# Antibody recognition of a sulfurtransferase

The target is a sulfurtransferase from Gammaproteobacteria.

Target sequence: MNEQQASTAFDRDGFLNEPADWNETLAASIAQRDGINDLTPAHWKVLLSLREHYQRHHSPPLFRHICYVFEFERHCIEHLFPSQREPWRIAGLPNPGEETKTYM

Starting antibody Fv, numbered sequentially along each chain: VH: QVQLVQSGAEVKKPGSSVKVSCKASGYTFKYFDINWVRQAPGQGLEWMGRVLPIFKKTDYAEKFKKRVTITADKSTSTAYMELSSLRSEDTAVYYCARDSLSIGALAYWGQGTLVTVSS VL: EIVLTQSPDFQSVTPKEKVTITCSANSAVSKIYWYQQKPDQSPKLWVHGTSNLASGVPSRFSGSGSGTDFTLTINSLEAEDAATYYCHHNKEGSSTFGGGTKVEIK

All structures here are computed, and every effect on binding is inferred from those models rather than measured.

## The heavy loops and target E52

The first round, heavy S102G in CDR-H3, gives a poorer predicted binder than the starting design. The serine's backbone hydrogen-bonds to target E52 and H65, whereas glycine keeps only the E52 bond, and neighbouring heavy L101 loses hold of target S49. Glycine's flexibility may loosen the loop.

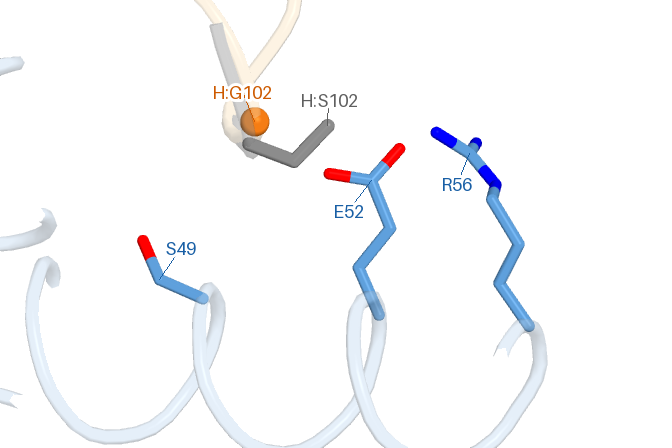
Heavy S102G beside target S49, E52 and R56, with the old side chain gray, the new one orange and the target blue. In every panel, a dashed line is a polar contact in that particular model; a bond that most other predictions lack is treated as absent in the text.

Pairing heavy F55L in CDR-H2 with heavy L101V in CDR-H3 weakens predicted binding. Leucine 55 adds target P41 to the phenylalanine's contact with W44. The shorter valine keeps target L48, S49 and E52 but cannot reach F70, and heavy F32 parts from E52. This round alone cannot apportion the loss.

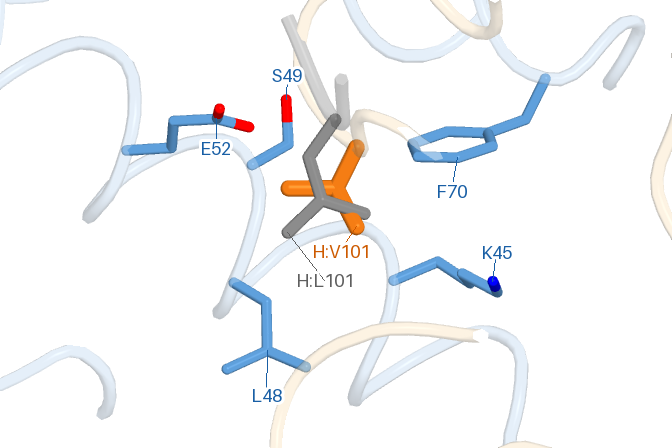
Heavy L101V with target K45, L48, S49, E52 and F70.

## CDR-L3 at target E71

Light H89N and K91N together are expected to hurt. Both original side chains rest against target E71; afterwards, light N89 hydrogen-bonds to it and light N91 still touches it. Removing a positive charge near this glutamate may cost more than the new bond returns. The starting design stays in place.

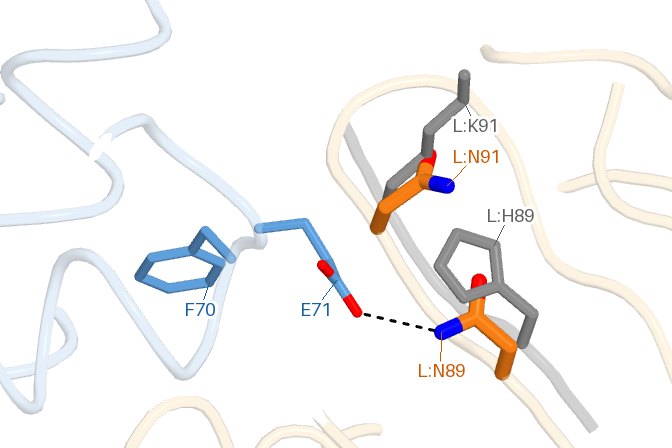
Light H89N and K91N near target F70 and E71.

## Around target W44 and Y68

With heavy F55L alone, predicted affinity increases, and this becomes the best design so far. Leucine again meets both target P41 and W44, suggesting that a branched side chain fits this nonpolar patch better than a flat ring. Heavy K74 gains a salt bridge to target E24, although hydrogen bonds from heavy Y31 and L101 lapse. The result points to L101V as the liability in the earlier pair.

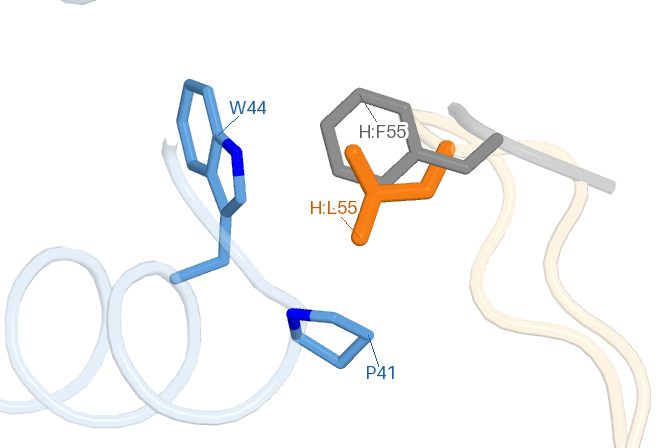
Heavy F55L against target P41 and W44.

Combining heavy S102K with light K31V in CDR-L1 makes predicted binding much weaker than in the best design so far. The serine had hydrogen-bonded to target E52, H65 and R56, while the lysine engaged target Y68, V69 and E71. The variant cannot be placed reliably on the target, so its contacts are unknown and neither substitution can be singled out.

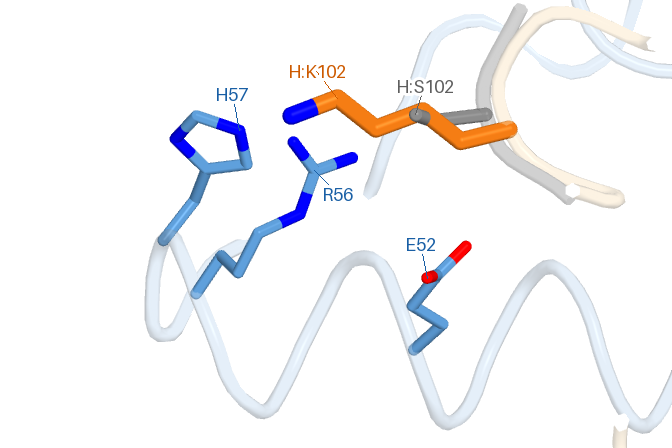
Heavy S102K, laid onto the earlier design's pose, near target E52, R56 and H57.

The next round joins heavy L52M in CDR-H2 to light S30R in CDR-L1, and the design is predicted to bind better. Where leucine only grazed target L48, the flexible methionine lies against P41 and W44. Serine touched target Y68 and hydrogen-bonded to E71; arginine stretches along both and bonds to the backbone of F72. Longer reach plausibly helps at either site, but the credit cannot be divided. Both substitutions are carried forward.

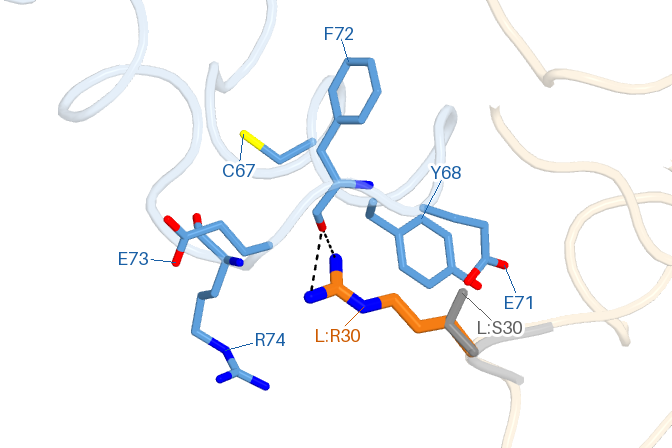
Light S30R among target C67, Y68, E71, F72, E73 and R74.

Predicted affinity decreases sharply with light K31I. Isoleucine still touches target Y68 and V69, but loses the lysine's hydrogen bonds to their backbone and its salt bridge to E71. The charged tip therefore seems to supply much of this residue's value.

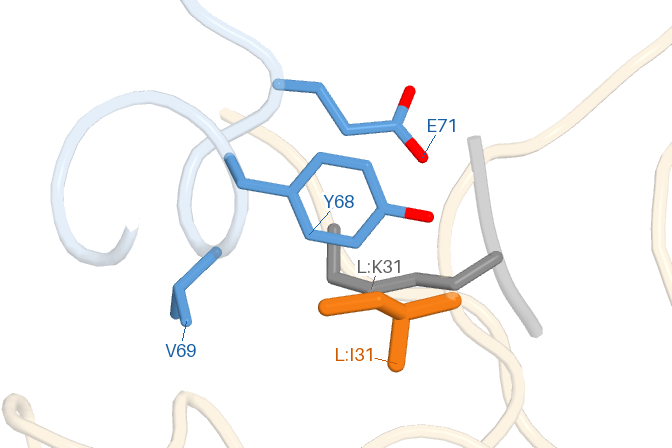
Light K31I facing target Y68, V69 and E71.

## CDR-H1 at target E24

Heavy Y31I yields a poorer predicted binder. Tyrosine spans target W22, E24 and L48 and hydrogen-bonds to E24, whereas isoleucine retains only L48. A broad ring with a hydroxyl appears better suited to this partly polar surface.

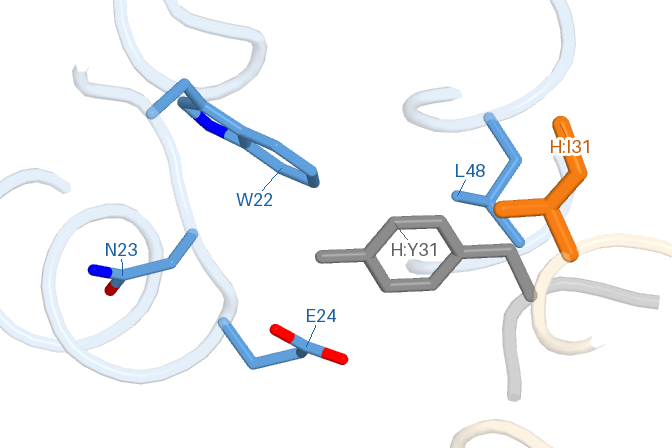
Heavy Y31I with target W22, N23, E24 and L48.

Next door, heavy K30R leaves predicted binding essentially unchanged. Either side chain lies along target E24 and forms a salt bridge with it, so the two positive groups seem interchangeable here. The lysine is retained.

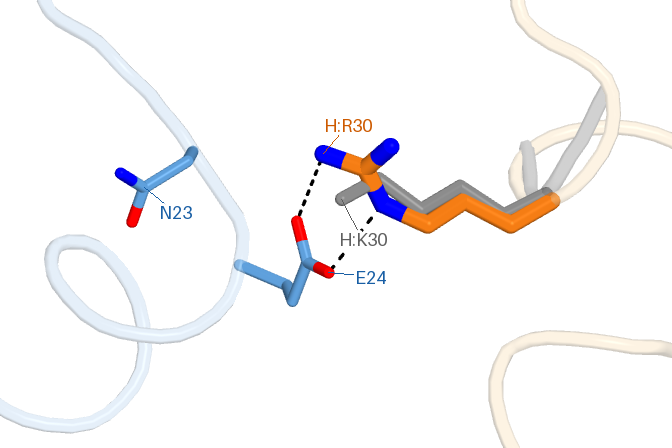
Heavy K30R beside target N23 and E24.

## CDR-H3 and CDR-H2 along the target helices

Predicted binding is stronger with heavy S102L, which joins the best design so far. By this stage serine offers only a backbone hydrogen bond to target E52. Leucine gives that up and nestles against E52, H53 and R56, while heavy L101 loses target F70 and light K31 gains a backbone bond to target E71. Even polar residues have nonpolar stems and faces, and covering them could explain why leucine helps where glycine does not.

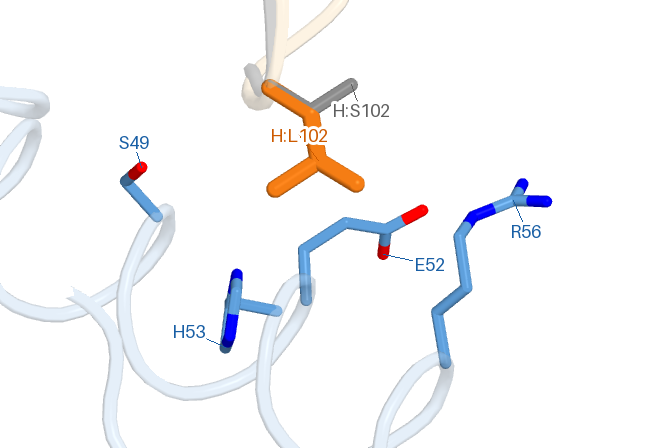
Heavy S102L among target S49, E52, H53 and R56.

Heavy L55Y is predicted to bind worse. Tyrosine keeps the leucine's contacts with target P41 and W44, adds L39 and T40, and hydrogen-bonds to D38, while light K31 loses its backbone bond to target E71. The added contacts do not explain the decline, though it agrees with leucine outperforming phenylalanine here.

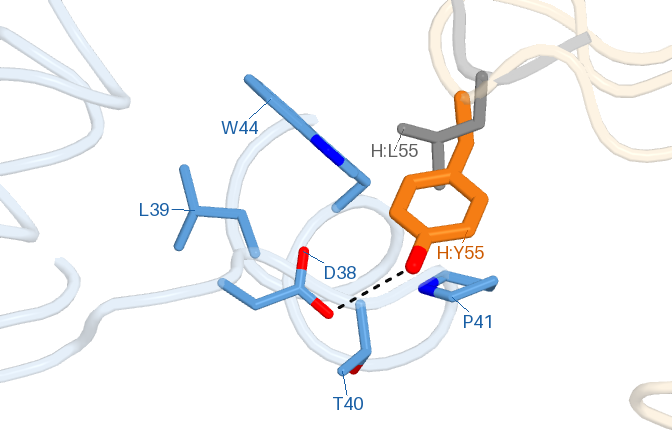
Heavy L55Y with target D38, L39, T40, P41 and W44.

## The loops spanning target K45 to E71

Light K91N, now on its own, lowers predicted affinity. The lysine lay against target E71, which asparagine hardly reaches, and light R30 and K31 both lose backbone bonds to that glutamate. As in the earlier pair, a long, positive side chain seems preferable.

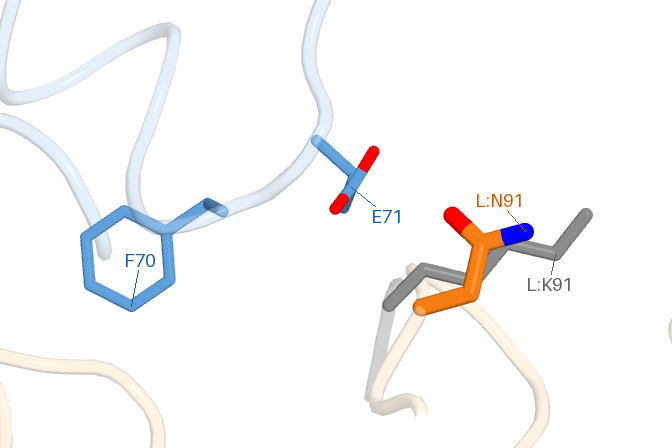
Light K91N near target F70 and E71.

Heavy L101P is expected to hurt badly. Leucine contacts target L48 and E52; proline contacts L48 and S49 and preserves the backbone bond to S49. So modest a shift hardly accounts for the size of the loss. Proline may distort CDR-H3, and like valine it has less reach than leucine.

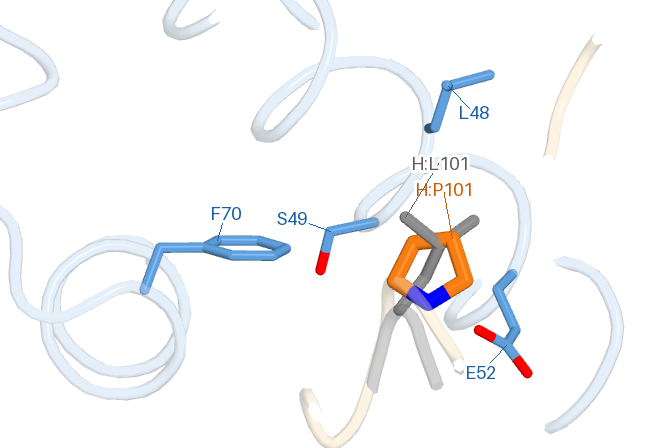
Heavy L101P with target L48, S49, E52 and F70.

Light K31R makes a much poorer predicted binder. Arginine still touches target Y68 and V69 and keeps a backbone bond to E71, yet the lysine's salt bridge and its bonds to the Y68 and V69 backbone disappear. Charge alone is apparently insufficient: the site seems to fit lysine's compact amino group better than a broad guanidinium.

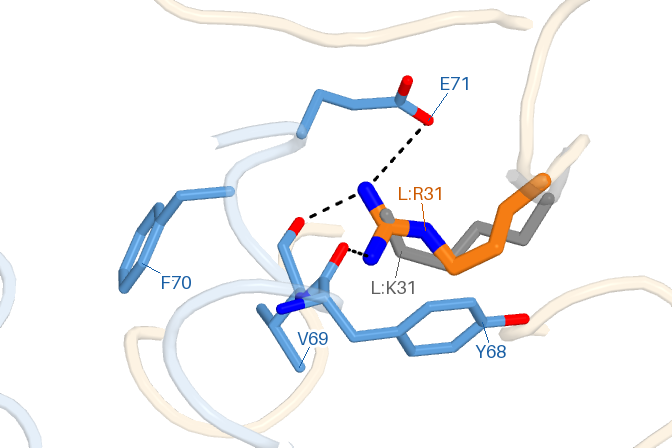
Light K31R facing target Y68, V69 and E71.

When heavy L55S accompanies light K31L, predicted affinity falls steeply. The small serine only skims target P41 and W44, which leucine covered. Light L31 keeps target Y68 and the backbone bond to E71, but loses V69 and all the bonds made by the lysine's tip. The other substitutions at light 31 suggest this could suffice for the drop, leaving the serine's share uncertain.

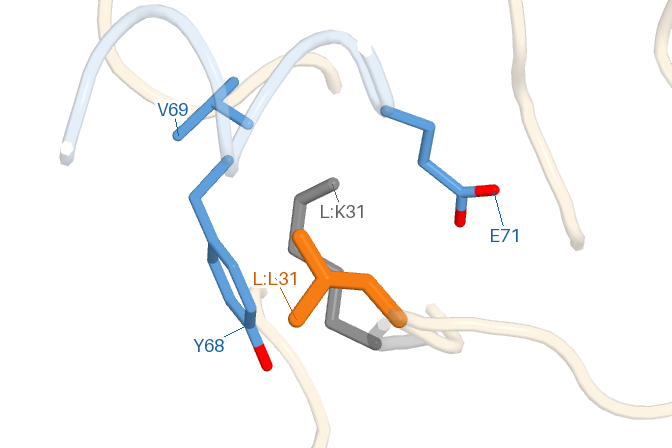
Light K31L with target Y68, V69 and E71.

Heavy D99G in CDR-H3 greatly weakens predicted binding. Aspartate only brushes target K45 and glycine makes no lasting contact, while light K31 loses its backbone bond to target E71. These small changes leave the result largely unexplained. The aspartate may support the loop's shape or offset nearby positive charge.

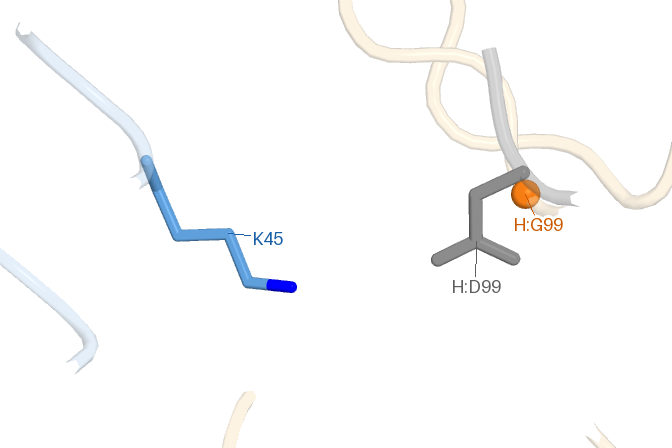
Heavy D99G near target K45.

## The whole interface

The best design overall carries heavy L52M, F55L and S102L with light S30R. It is a far better predicted binder than the starting antibody, and its interface is modelled with confidence.

Final sequence: VH: QVQLVQSGAEVKKPGSSVKVSCKASGYTFKYFDINWVRQAPGQGLEWMGRVMPILKKTDYAEKFKKRVTITADKSTSTAYMELSSLRSEDTAVYYCARDSLLIGALAYWGQGTLVTVSS VL: EIVLTQSPDFQSVTPKEKVTITCSANSAVRKIYWYQQKPDQSPKLWVHGTSNLASGVPSRFSGSGSGTDFTLTINSLEAEDAATYYCHHNKEGSSTFGGGTKVEIK

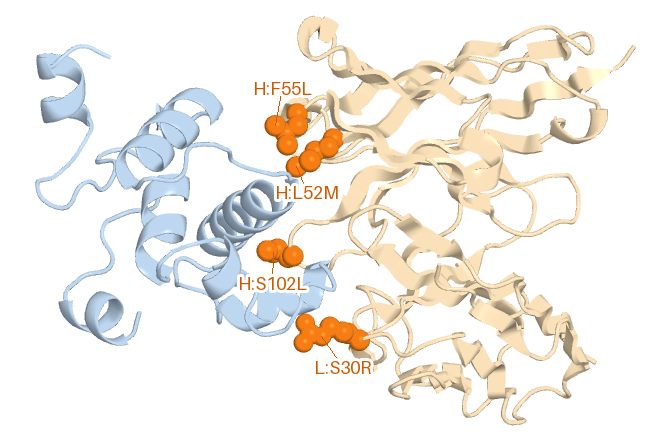
The final complex, with the target pale blue, the antibody pale orange and the side chains that differ from the start as orange spheres.

The predictions favor aliphatic side chains along the target's helices: leucine at heavy 55 over P41 and W44, and leucines at heavy 101 and 102 across L48, E52, H53 and R56. Methionine at heavy 52 and arginine at light 30 belong to the favored design, but are supported only as a pair.

Polar partners surround these contacts. Target E71 and the Y68 and V69 backbone call specifically for lysine at light 31, with another lysine at light 91 beside E71. Target E24 takes lysine or arginine at heavy 30 and tyrosine at heavy 31. Heavy D33, never varied, forms a salt bridge with target K45, and heavy D99 is worth keeping despite its slight contact.

The models disfavor replacing light K31, even with arginine, shortening light K91 or heavy L101, placing an aromatic ring at heavy 55, and introducing glycine at heavy 99 or 102 or proline at heavy 101.